# Fitting a nanobody to a recombinase domain

How does a binder grip a surface where greasy side chains sit right beside charged ones? At this site on a bacterial recombinase domain-containing protein, helices present proline, isoleucine and methionine among lysines, an arginine and a glutamate, while nearby strands add more nonpolar surface. A binder has to cover the hydrophobic parts without stranding the charges.

Target sequence: MKLPYGYVLAGEEIIVHEGKADVVRSIFEYYLVGASLGKIVDMLFAKSIPSPTGNPKWTRAAVDKLLTNKKYIPIVGMKVYLDTQFEKGHRCNVDYDKAGHPRKSTRYQSSSIEME

Starting nanobody: QVQLVESGGGLVQPGGSLRLSCAASGSGISILFIGWYRQAPGEQRESVASMDYRGSTYYADSVKGRFTISRDNAKNTVALQMNSLKPEDTAVYYCHALIVYRLELNEYWGQGTQVTVSS

Numbering runs sequentially along each chain, without an antibody scheme. All structures and binding outcomes here are computed predictions, and none comes from an assay. Each trial made replacements in the best design so far, the incumbent, and was compared with it.

1. Carrying F33L/L98F, the binder was predicted to bind better than the starting design and became the incumbent. In CDR1, L33 kept the target's I73 and P74 but gave up M78. In CDR3, F98 covered the same pair and also reached K70 and K71, although binder E107 lost its salt bridge to K70. The ring may have filled that space better, but neither replacement was tested alone.

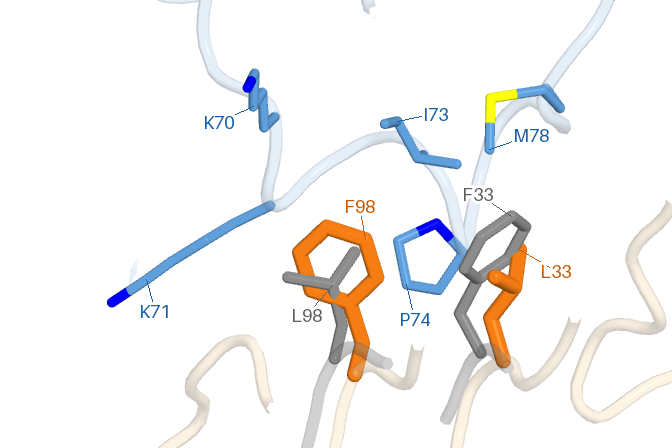
L98F and F33L near target K70, K71, I73, P74 and M78, with old side chains gray, new ones orange and target residues blue. In every panel, a dashed line is a polar contact in that particular model; the text follows the consensus of the predictions, so the two can differ.

2. With V100L in place, modelled binding was worse. Both side chains rested against target I14, and binder L32 even gained contact with V16. The contacts did not explain the decline.

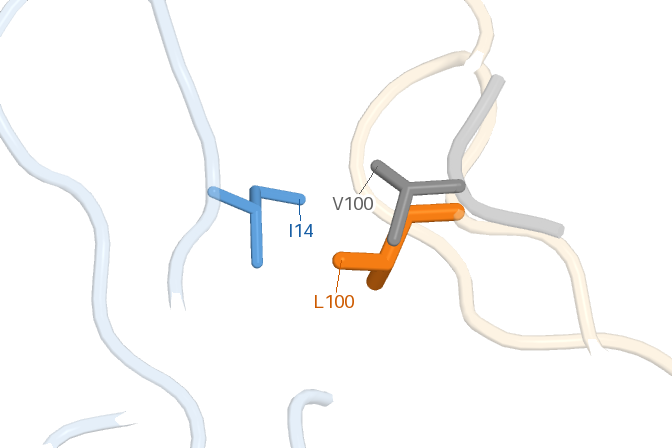
V100L beside target I14.

3. What Y53K/E107K did to predicted binding was weaken it severely, leaving no reliable pose. In CDR2, Y53 had lain against target V16 and P74 and hydrogen-bonded to E18 and R25, whereas E107 had only grazed K70. Both new lysines risked repulsion from positive target residues, so either could have contributed.

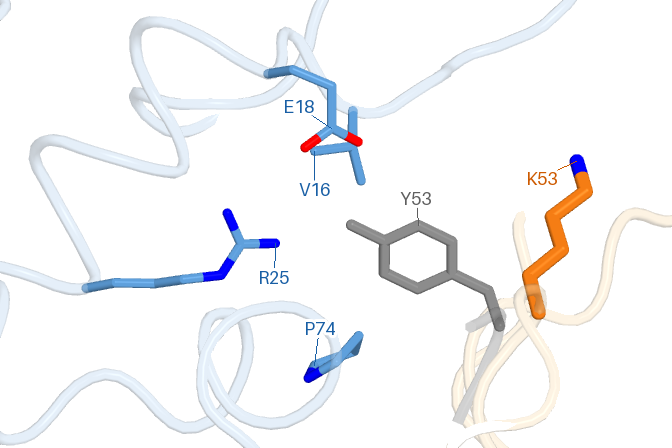
Y53K with target V16, E18, R25 and P74.

4. Carrying L103R/N106D, the binder was expected to outperform the incumbent, and it took over. L103 had simply leaned on target E12, while R103 formed a salt bridge with it and also lay against M1 and L9. D106 turned a faint contact with target K71 into a salt bridge, and binder E107 regained its bridge to K70. Better charge matching across CDR3 was the likely reason.

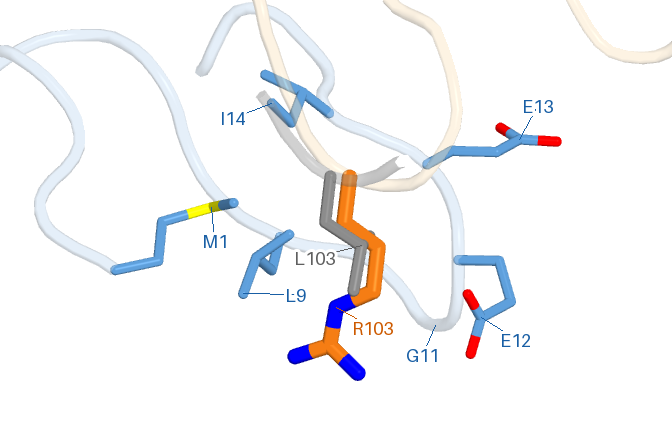
L103R among target M1, L9, E12 and I14.

5. With E104L/L105Y in place, predicted binding was about the same, and the incumbent stayed. Y105 kept leucine's contact with target Y7 and its backbone hydrogen bond to K71, adding hydrogen bonds to both and packing against K71. Position 104 remained at the fringe. Binder R103 lost its packing against E12, which may have offset the gains.

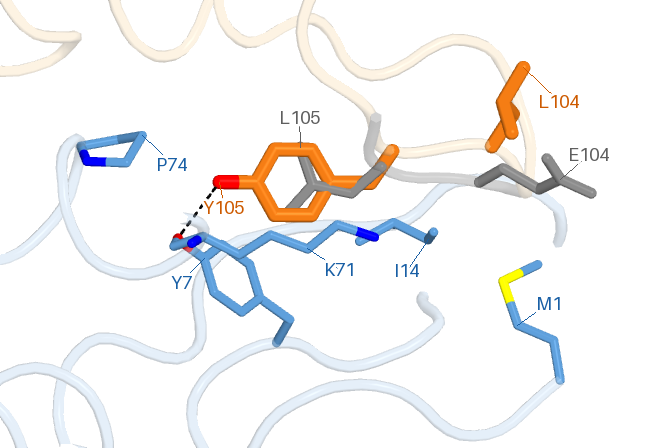
L105Y and E104L near target M1, Y7, I14 and K71.

6. What Y53F did to computed binding was weaken it sharply. Removing just the hydroxyl erased the hydrogen bonds to target E18 and R25, and the ring lost P74, keeping only V16. A tyrosine hydroxyl can both donate and accept hydrogen bonds, so it probably served the two opposite charges while holding the ring in position.

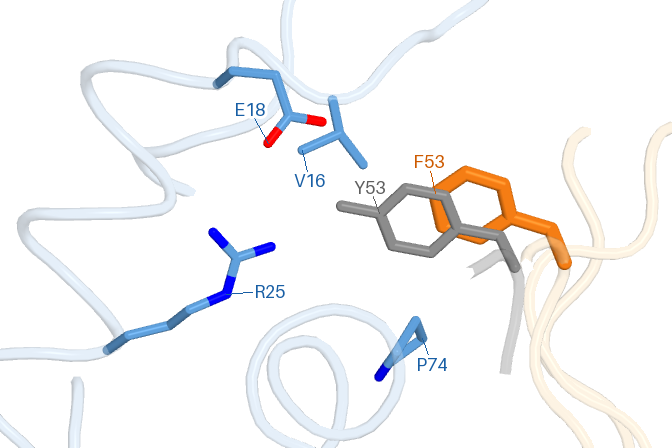
Y53F with target V16, E18, R25 and P74.

7. Carrying Y53R/Y58D, the binder was predicted to bind far worse, and no dependable pose emerged. The pair removed both Y53's hydrogen-bonding ring and the CDR2 ring that had covered target M78, K79 and L82. Charged side chains were presumably poor substitutes on these partly hydrophobic surfaces.

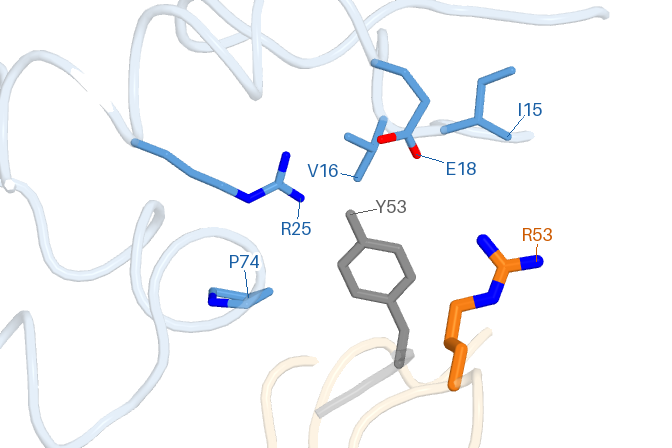
Y53R near target V16, E18, R25 and P74.

8. With D52N in place, modelled binding improved, and this design became the incumbent. The CDR2 aspartate had scarcely reached target P74. Asparagine settled against it and hydrogen-bonded to its backbone, while binder Y53 gained packing against E18. The chemistry offers a reason: an amide can donate a hydrogen bond to a backbone carbonyl, which a charged carboxylate cannot.

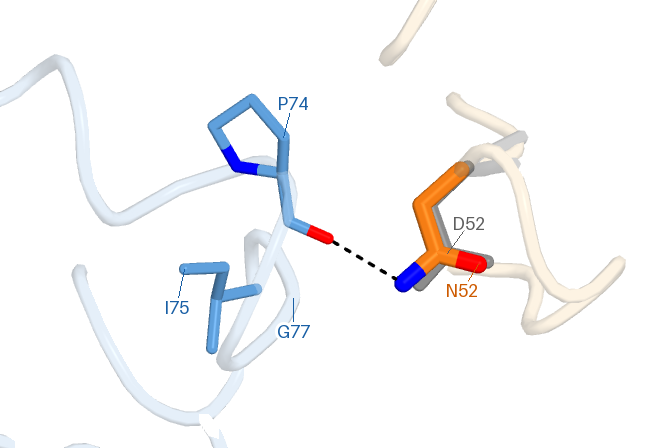
D52N beside target P74, I75 and G77.

9. What V100S/E104D did to predicted binding was leave it essentially as it was, so neither was kept. S100 stayed against target I14 and added a hydrogen bond to its backbone, while D104 touched M1. Binder L105 traded packing on K71 for I14. Read alongside V100L, this suggested that position 100 cared more about compactness than hydrophobicity.

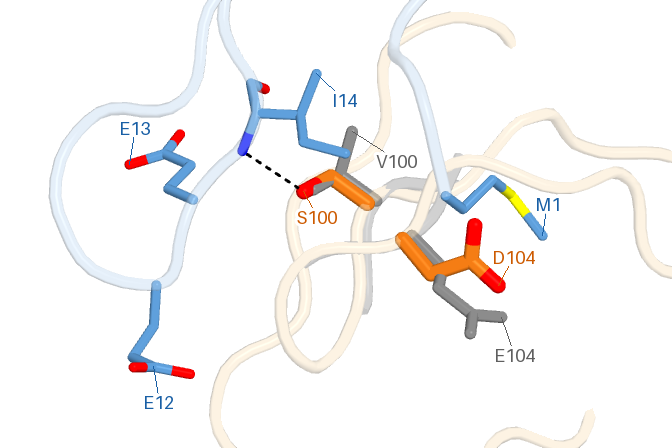
V100S and E104D near target M1, E12, E13 and I14.

10. Carrying N52F/Y58I, the binder fared far worse than the incumbent in the prediction, and its pose shifted. F52 still touched target P74 but could not make the backbone hydrogen bond. I58 left M78, K79 and L82 for I113 and E114, and the binder's framework residues Y37 and S47 both came off M78. The new contacts apparently did not repay these losses.

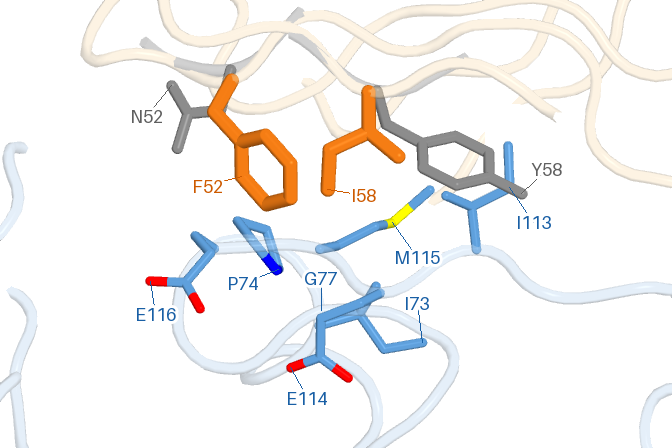
N52F and Y58I near target P74, G77, I113, E114 and E116, with the old binder laid onto the new pose.

11. With R103V/L105E in place, expected binding was much poorer. V103 touched target L9 and I14 but had no charge to offer E12. E105 kept the backbone hydrogen bond to K71, yet lost Y7 and formed no salt bridge with the lysine. A charge pair and a hydrophobic contact went together, and both may have mattered.

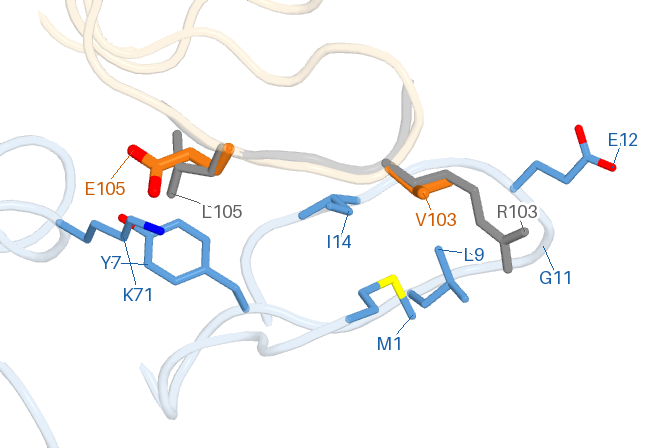
R103V and L105E near target Y7, L9, E12, I14 and K71.

12. What R103W did to modelled binding was weaken it. Tryptophan still covered target L9 and E12, but exchanged the salt bridge for a hydrogen bond to E12's backbone. Binder Y58 also lost L82. A neutral hydrogen bond seemed an inadequate substitute for the charge pair.

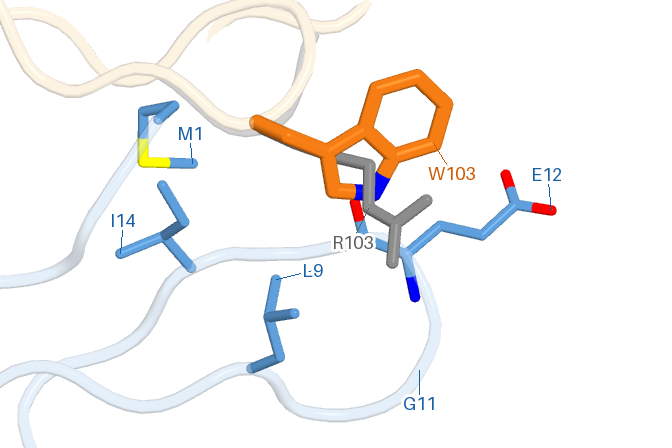
R103W near target M1, L9, E12 and I14, with the old binder laid onto the new pose.

13. Carrying R103F, the binder was predicted to bind worse than the incumbent. Phenylalanine preserved the packing against target L9 and E12, and only the salt bridge disappeared. That made a clean case that arginine's charge contributed beyond its bulk.

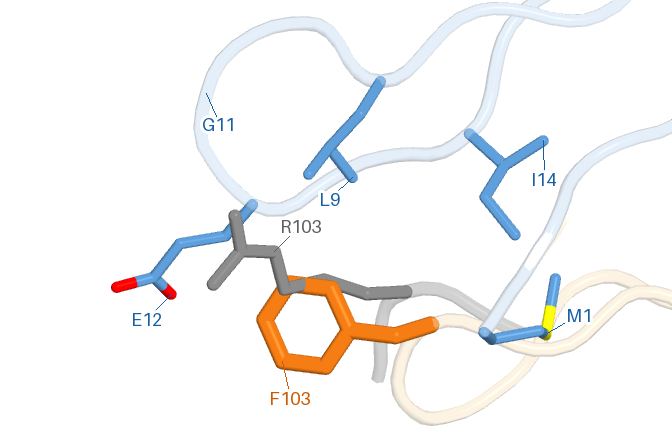
R103F near target M1, L9, E12 and I14.

14. With F98E/R103I in place, computed binding was far worse. E98 retained only target P74, losing K70 and I73, and I103 kept L9 but let go of E12. Placing a carboxylate on a hydrophobic patch while removing a salt bridge probably hurt at both positions.

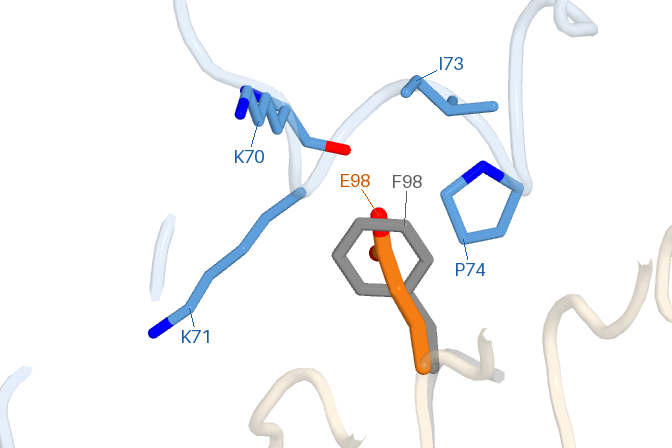
F98E beside target K70, K71, I73 and P74.

15. What S50E/R54D did to predicted binding was weaken it greatly, with a shift in pose. In CDR2, R54 had formed a salt bridge with target E18 and lain against R25 despite their like charges. D54 found no stable partner, perhaps being too short or repelled by E18. E50 pressed a charge against hydrophobic M78, which serine had only brushed.

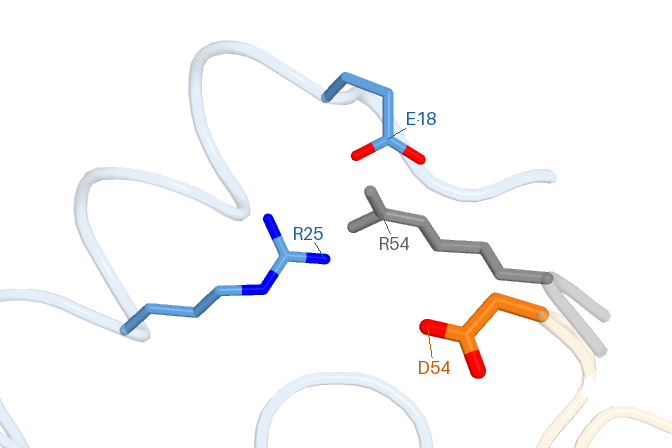
R54D with target E18 and R25.

16. Carrying L32E/R103V, the binder was modelled as binding far worse, and in a different pose. In CDR1, L32 had rested on target Y7 and P74, but E32 ended up at L82. V103 left L9 and E12 and barely reached M78. Losing a hydrophobic contact along with the salt bridge may have unseated the binder.

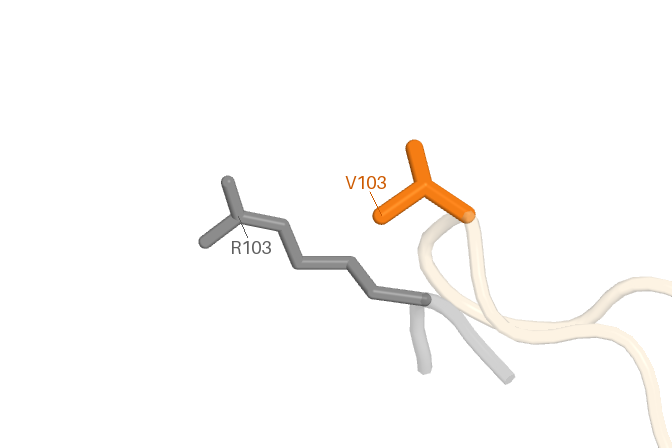
R103V with the old binder laid onto the new pose and no target residue close enough to draw.

17. With E107Y in place, predicted binding was worse. Where glutamate had hardly touched target K70, tyrosine packed against it and hydrogen-bonded to its backbone. However, the pose shifted, binder F98 lost K70 and I73, and R103 lost its packing on E12. The local gain seemed to come at the expense of established contacts.

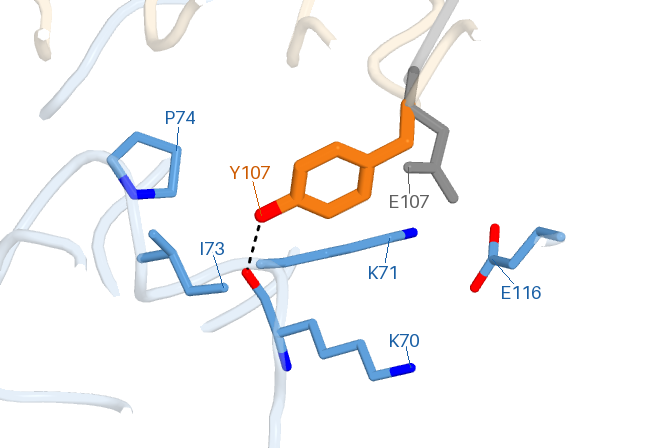
E107Y near target K70, K71, I73 and P74.

18. What S50L/R103H did to expected binding was weaken it markedly. H103 touched target M1 and L9 but lost E12. L50 packed against M78 while binder Y37 and S47 lost that residue, suggesting that the larger side chain displaced its neighbours.

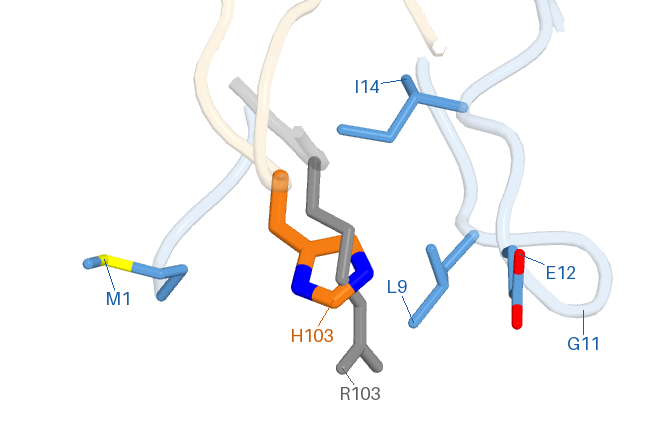
R103H near target M1, L9, E12 and I14.

19. Carrying Y58W/E104R, the binder was predicted to bind worse than the incumbent. W58 covered the same target residues as tyrosine, M78, K79 and L82, and R104 stayed peripheral. Binder Y37 lost M78 and Y53 lost its packing on E18, so the larger ring may have disturbed the fit, though it was not tested alone.

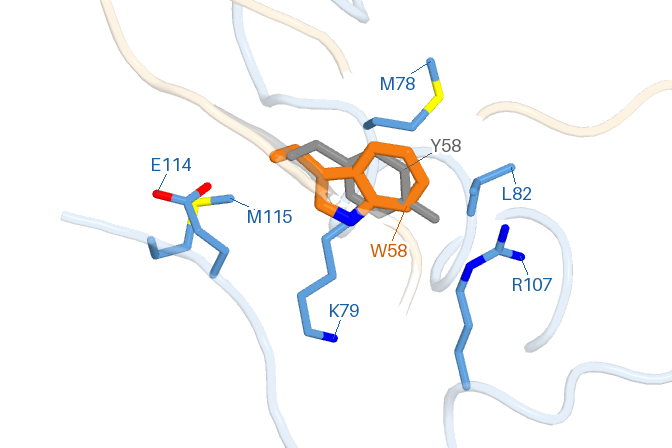
Y58W near target M78, K79 and L82, with the old binder laid onto the new pose.

The best design was the one from trial 8, carrying F33L/D52N/L98F/L103R/N106D. It was predicted to bind far better than the start, with a confidently modelled interface.

Final nanobody: QVQLVESGGGLVQPGGSLRLSCAASGSGISILLIGWYRQAPGEQRESVASMNYRGSTYYADSVKGRFTISRDNAKNTVALQMNSLKPEDTAVYYCHAFIVYRRELDEYWGQGTQVTVSS

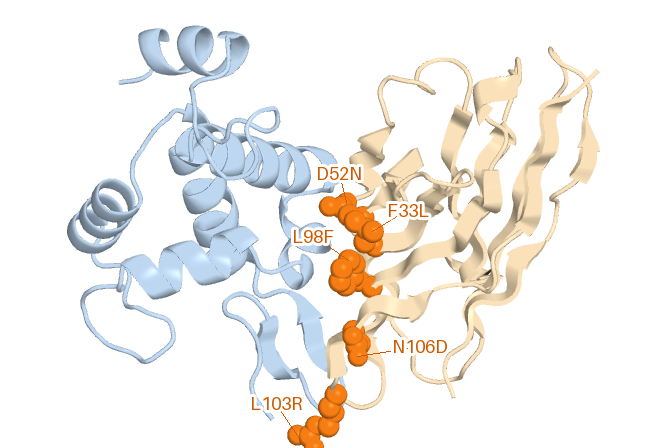
The final complex, with the target pale blue, the binder pale orange and side chains that differ from the start as orange spheres.

The predictions favor a hydrophobic centre with well-matched polar groups around it. Binder L32, L33 and F98 gathered around target P74, with L105 on Y7, Y37 and S47 on M78, and Y58 spanning M78, K79 and L82. Single replacements gave the firmest guidance: tyrosine with its hydroxyl at 53 for target E18 and R25, asparagine at 52 for the P74 backbone, and arginine at 103 for E12. Binder R54 also paired with E18, while D106's bridge to K71 came and went between models.

The predictions argue against acids at the binder's hydrophobic positions 32, 58, 98 and 105, and against larger side chains at 50, although those replacements all came in pairs. They also favor keeping 100 compact and avoiding tyrosine at 107. On this target, a new contact appeared most useful when it left the existing ones in place.